# Mutating a minibinder against a Nitrospina thermonuclease family protein

The target is a thermonuclease family protein from Nitrospina: MPSNKSKQVMNKMKRELTAENKPRVVEPYQYWARVKRVVDGDTIELDVDVGFKVTFRERFRLLGVDTPEVYGVKRTSAEYKRGKAASDFVKKKIPVGSWVEVKVYSDKREKYGRWLCEIFVDGKSLNETLVKQGFAQEYMI

The starting design is a helical minibinder of 76 residues: QEEKEVEQFFKMMEKLAEKGKTLSADEVVEYLSKLGISPDALKALEKYVKSKKMGPFQQYFFTQVIKRLEKRRKRQ

Backbone model:
């Protein structure tokens, strides 16, 4: 569970976003979001706080990382086991229901309609952590 | 005048927030439709969303809300 200070900071940030109604001058690419579901190691469903106690649910791909597949592969395969390990690591770092800071990088550009993001946990990039700890490969365009 | 219309919209959003739960985009559209948002407020909000530098995700959200509200008004 987050500490009382962490909860207070998150609550204050939410109130500041809603209390500063007009016209809003908000850094447009950073949001608070609640984790709804970890789909796999690089794909997260988030309830993004858009102010006014309103969340907007969307599926996000982690920018710049590629984790092994867990769907459509045999559960006994090395690929599945590595993908499961990445997914489990992500679930531990960003448990369902927790609040995370999210930097959204672009509108929809993927073929499958997913937004791209970077997720921050305690000020550290989850995207970078996945690569550094060997759970994901850096995805180059 | 357009600033006052946008202020009215955000005040209506604050009233929704007082319900004490997190709302989906569809729930927001439903409540605002029942409250009777004026066409002038929708046009002012649309201009505000297009003219202000918002993150693309926030613009996408407000654009979806505006479009759904306009659709409901035209069907009436």
């Amino acid at each position: 569970m987050p500490s009382n200070k962490s909860k207070q900071v998150m609550n204050k940030m939410k109130r500041e976003l809603t209390a500063e109604n007009k016209p809003r001058v908000v850094e447009p690419y950073q949001y608070w979001a609640r984790v709804k579901r970890v789909v796999d190691g690089d794909t997260i469903e988030l309830d993004v706080d858009v102010g006014f106690k309103v969340t907007f649910r969307e599926r996000f791909r982690l920018l710049g990382v590629d984790t092994p597949e867990v769907y459509g592969v045999k559960r006994t395969s090395a690929e599945y086991k590595r993908g499961k390990a990445a997914s489990d690591f992500v679930k531990k770092k960003i448990p369902v229901g927790s609040w995370v800071e999210v930097k959204v990088y672009s509108d929809k550009r993927e073929k499958y309609g997913r937004w791209l993001c970077e997720i921050f946990v305690d000020g550290k990039s989850l995207n970078e952590t996945l690569v550094k700890q060997g759970f994901a490969q850096e995805y180059m365009i | 005048q357009e600033e006052k219309e946008v202020e009215q919209f955000f005040k209506m959003m604050e009233k929704l927030a007082e319900k004490g739960k997190t709302l989906s985009a569809d729930e927001v559209v439903e409540y605002l439709s029942k409250l009777g948002i004026s066409p002038d407020a929708l046009k002012a909000l649309e201009k505000y969303v297009k003219s202000k530098k918002m993150g693309p995700f926030q613009q996408y959200f407000f654009t979806q809300v505006i479009k759904r509200l306009e659709k409901r008004r035209k069907r009436q």

The site lies mostly on the target's strands, which present aromatic residues (Tyr29, Tyr31, Phe56, Phe60, Trp115) among valines (Val48, Val50, Val54, Val104). A target loop carrying Phe52 and Lys53 meets the binder's first helix, while the binder's fourth helix lies against the strands.

All structures and binding changes here are computed, not measured. Each candidate mutates the baseline, meaning the best design so far.

## 1. Y48F, F57Y and Y60R

Binder Phe57 nestles among target residues including Tyr31, Val48, Phe56 and Trp115. Binder Tyr60 shares the last two, while Tyr48 has no steady contact. The variant shows poorer predicted binding. It cannot be placed reliably; extra polarity in a greasy patch may be responsible, but no mutation is isolated.

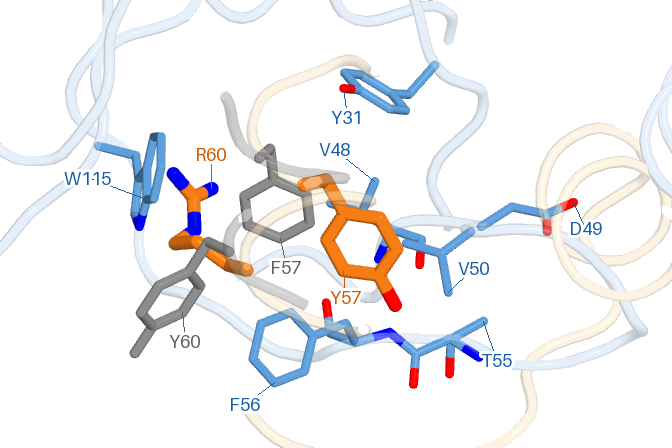
F57Y and Y60R overlaid on the baseline pose near target Tyr31, Phe56 and Trp115, with old side chains gray, new ones orange and target residues blue. Dashes in these pictures mark polar contacts in a single prediction; the description keeps to bonds found in a majority of the models.

## 2. V6T, F10R and Y48L

In the binder's first helix, Phe10 rests on target Phe52. Binder Val6 and Tyr48 make no lasting contact. Our model suggests that these mutations hinder recognition of the target. No dependable pose emerges, though losing the aromatic pairing is one plausible cause.

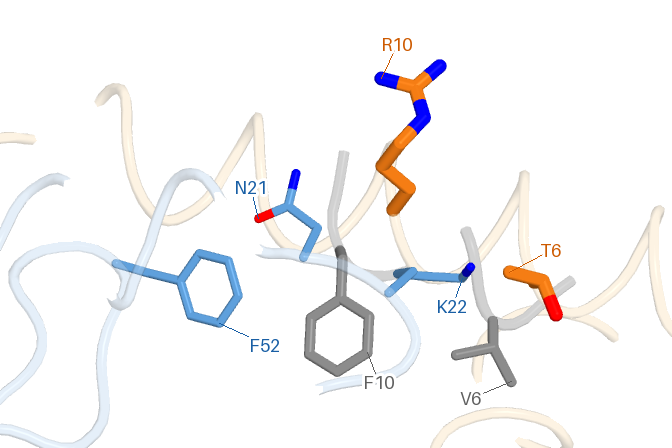
F10R and V6T overlaid on the baseline pose, with target Asn21, Lys22 and Phe52.

## 3. Q58S

Gln58, in the binder's fourth helix, leans on target Tyr31. When introduced into this binder, Q58S has essentially no effect on predicted binding, so it is not kept. The backbones of binder Ser58 and Phe57 now hydrogen-bond to Tyr31, perhaps offsetting the lost packing.

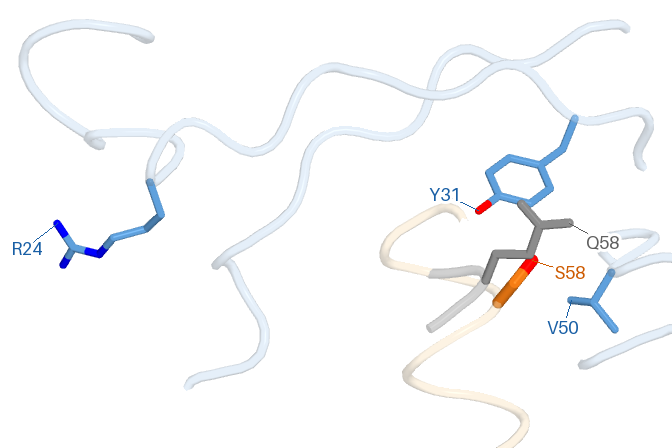
Q58S with target Arg24, Tyr31 and Val50.

## 4. F10Y, F57N and F61L

Binder Phe10 touches target Phe52, binder Phe57 fills the aromatic patch, and binder Phe61 covers target Val50, Val54 and Phe56. Together, the mutations severely compromise predicted affinity. The model finds no convincing pose. Removing two rings from the fourth helix probably strips away hydrophobic contact, though the blame cannot be apportioned.

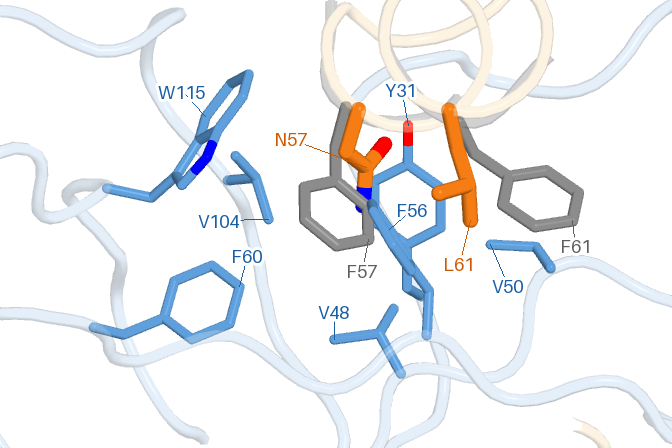
F57N and F61L overlaid on the baseline pose, with target Tyr31, Val50, Phe56 and Trp115.

## 5. K52Y

Binder Lys52 sits in a loop without a regular target partner. Following K52Y, the target is expected to be bound about as well as by the baseline, which stays. The pose shifts, and the tyrosine only grazes target Asn21 and Pro23, apparently too lightly to matter.

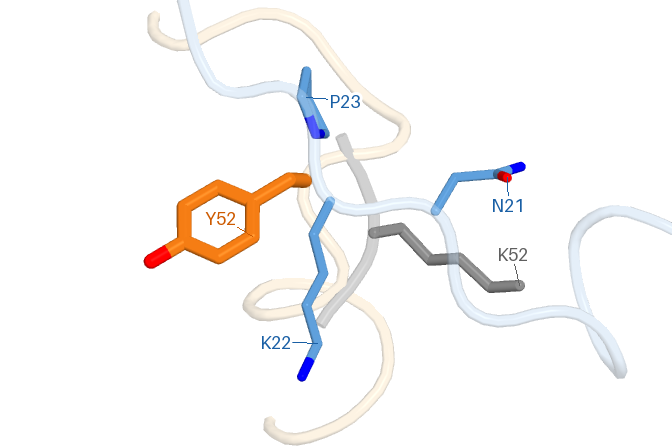
K52Y near target Asn21 and Pro23, with the old binder overlaid on the new pose.

## 6. A25I

Ala25, in the binder's second helix, touches target Phe56. The prediction is that A25I leaves the binder holding the target more tightly, making this the new baseline. Isoleucine meets the same ring, and its larger hydrocarbon side chain likely covers it more fully.

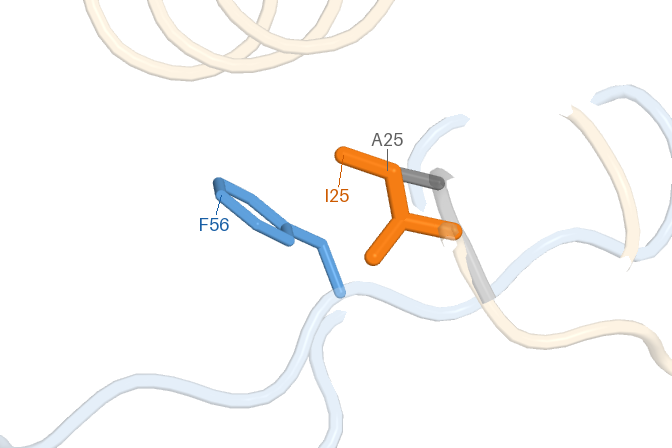
A25I with target Phe56.

## 7. T22S, L23Q and Q64E

In a binder loop, Thr22 rests on target Thr55, while Leu23 forms backbone-to-backbone hydrogen bonds with target Lys53 and Thr55. Binder Gln64, in the fourth helix, brushes target Phe56. The variant shows better predicted binding, and all three mutations carry forward.

Gln23 keeps the backbone bonds, Ser22 makes only light contact, and Glu64 has no steady partner. These contacts do not explain the gain.

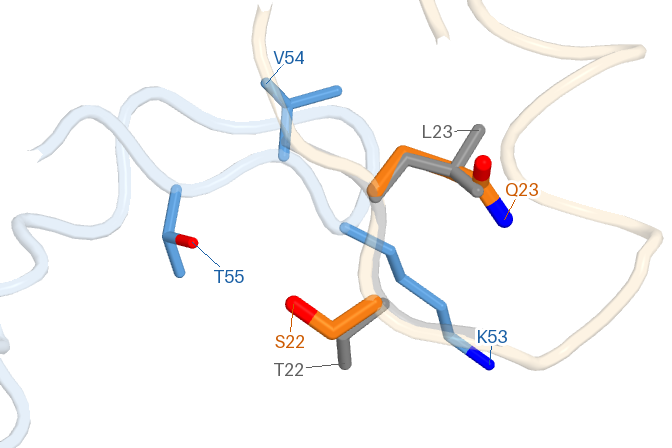
L23Q and T22S with target Lys53, Val54 and Thr55.

## 8. Q58R

In the current baseline, binder Gln58 hydrogen-bonds to the backbone of target Val50. Our model suggests that Q58R enhances recognition of the target, and it joins the baseline. Arginine keeps that bond while lying against target Tyr31 and Val50. Its long stem and polar tip probably let it do both jobs, which the short serine tried earlier cannot.

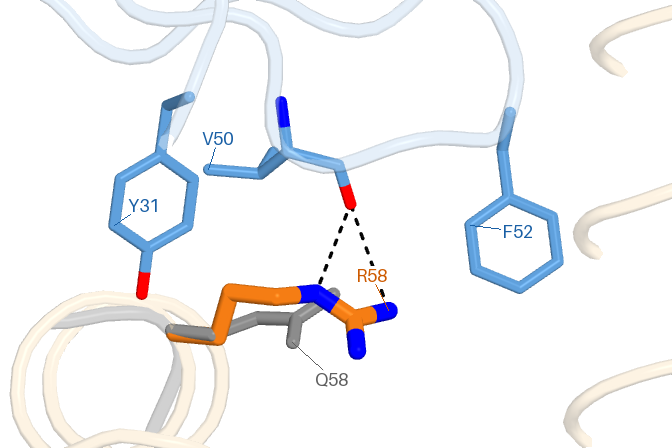
Q58R with target Tyr31, Val50 and Phe52.

## 9. F61M

Binder Phe61 spans target Val50, Val54 and Phe56. When introduced into this binder, F61M greatly impairs predicted binding. No trustworthy pose remains. Methionine is also hydrophobic, so this spot may need a broad, rigid ring, consistent with the candidate containing F61L.

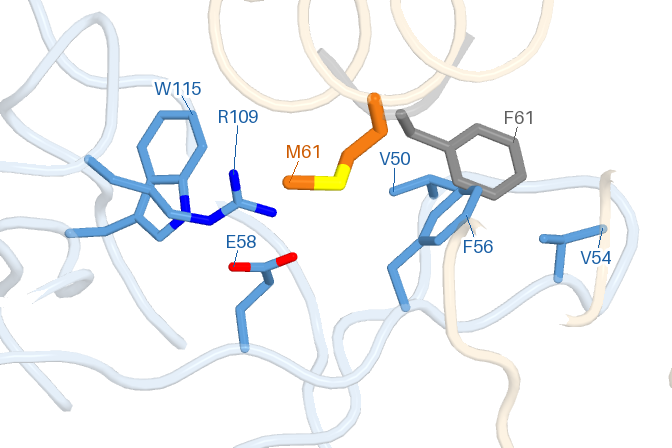
F61M with target Val50, Val54 and Phe56.

## 10. S24T

Binder Ser24, in the loop before the second helix, skims target Val54 and Thr55. The S24T mutation sharply compromises modelled affinity. Threonine has no stable target contact, but losing so light a touch hardly explains the drop. Its extra methyl might disturb the neighboring backbone pairing.

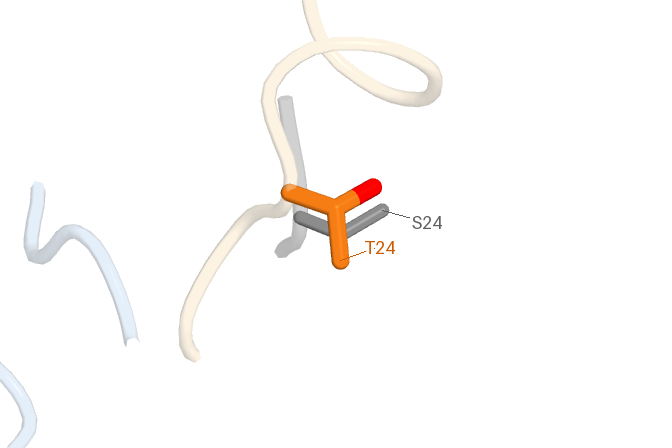
S24T, with the old binder overlaid on the new pose.

## 11. V28W

Val28, in the binder's second helix, sits against target Val54. Following V28W, the target is predicted to be bound far worse than by the baseline. Tryptophan instead contacts target Phe52 and hydrogen-bonds to its backbone. Other contacts appear too, but binder Gln23 loses its bond to target Thr55, and binder Phe57 leaves target Val50. The bulky ring seems to push the interface out of register.

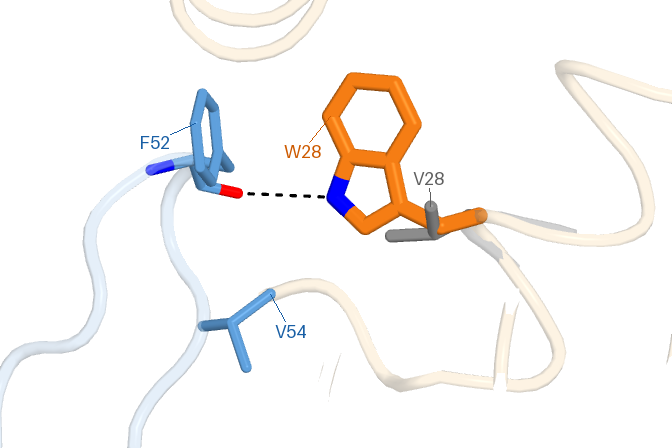
V28W near target Phe52 and Val54, with the old binder overlaid on the new pose.

## 12. A17G

Ala17, in the binder's first helix, tucks against target Phe52 and Lys53. In the model, A17G leaves the binder holding the target less tightly. Glycine scarcely reaches them. Although binder Ser22 gains bonds to target Thr55, backbone bonds to target Lys53 and Val50 disappear. The alanine methyl likely both fills space and steadies the helix.

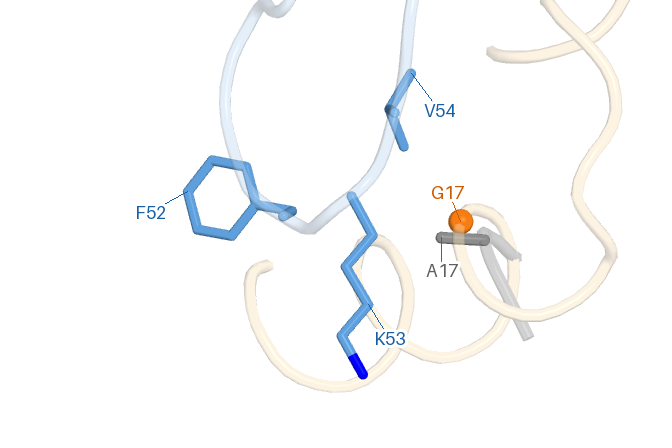
A17G near target Phe52, Lys53 and Val54, with the old binder overlaid on the new pose.

## 13. Y60F

Binder Tyr60 lies against target Phe56 and Trp115 and hydrogen-bonds to target Arg109. The Y60F variant shows roughly unchanged predicted binding, so tyrosine stays. Phenylalanine keeps both aromatic partners and rests against Arg109, suggesting that the ring matters more than the hydroxyl.

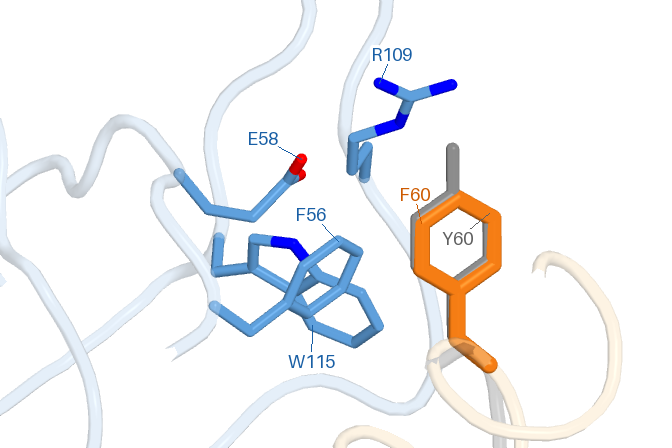
Y60F with target Phe56, Arg109 and Trp115.

## 14. Q23V

Binder Gln23 pairs its backbone with target Lys53 and Thr55. Our model suggests that Q23V strongly hinders recognition of the target. Valine gains contact with target Val54 but loses the Lys53 bond. Leucine and glutamine both support the full pairing, so branching right beside the backbone may be the problem.

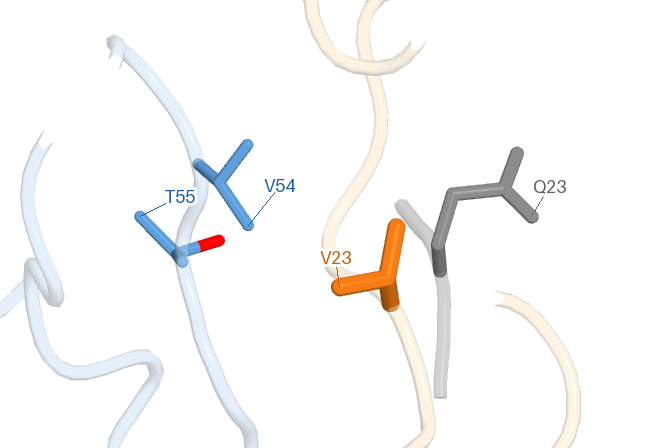
Q23V near target Val54 and Thr55, with the old binder overlaid on the new pose.

## 15. F57L

Binder Phe57 reaches across the target's strands, from Tyr31 to Trp115. When introduced into this binder, F57L impairs predicted binding. Leucine retains target Tyr31, Val48, Phe60 and Trp115 and adds a backbone bond to Tyr31, but loses Val50, Phe56, Glu58 and Val104. It appears too small for the patch.

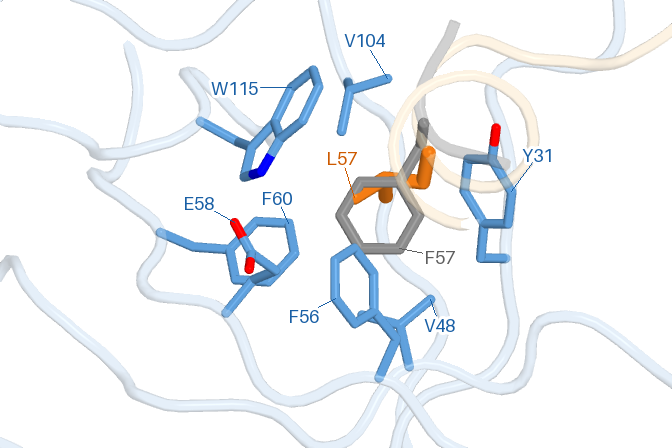
F57L with target Tyr31, Val48, Phe56, Phe60 and Trp115.

## 16. E14K, I37F and R72K

Binder Glu14, in the first helix, touches target Phe52. The binder's loop residue Ile37 and fourth-helix Arg72 have no consistent target contact. These mutations boost predicted affinity, and all are kept. Lys14 still meets Phe52 and the other two remain unengaged, so the contacts leave the gain unexplained.

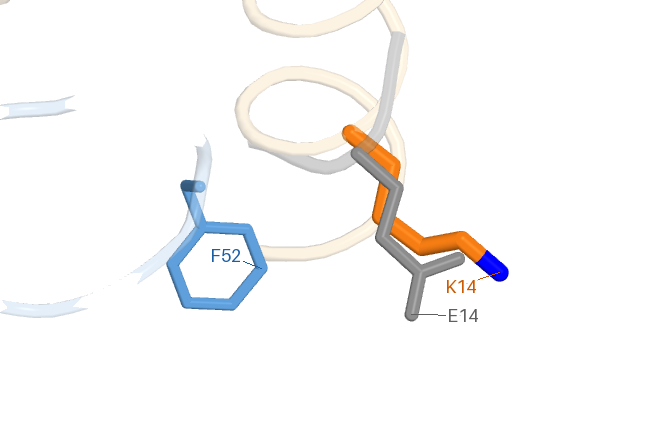
E14K with target Phe52.

## The final design and what this target wants

The best design combines E14K, T22S, L23Q, A25I, I37F, Q58R, Q64E and R72K. Its interface is confidently modelled, and its predicted binding is far better than the starting design's.

Its sequence is: QEEKEVEQFFKMMKKLAEKGKSQSIDEVVEYLSKLGFSPDALKALEKYVKSKKMGPFRQYFFTEVIKRLEKKRKRQ

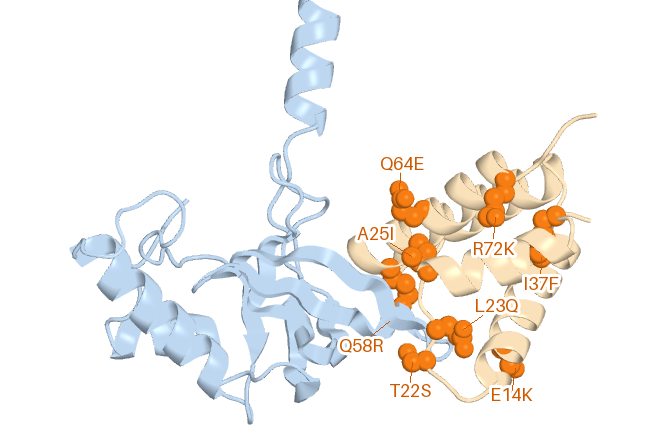
The final complex, with the target pale blue, the binder pale orange and side chains that differ from the start as orange spheres.

The predictions favor an aromatic face on the binder's fourth helix: phenylalanine at 57 and 61, and tyrosine or phenylalanine at 60. Beside these, Arg58 suits target Tyr31 and the Val50 backbone, while binder Ile25 covers target Phe56. The binder's first helix cradles target Phe52 with Phe10, Met13, Lys14 and Ala17.

They also favor a binder loop whose backbone at position 23 pairs with target Lys53 and Thr55, here with Gln23 followed by Ser24. The binder changes they disfavor are valine at 23, threonine at 24, glycine at 17, tryptophan in place of the compact Val28, and giving up the ring at 57 or 61, even for another hydrophobic side chain.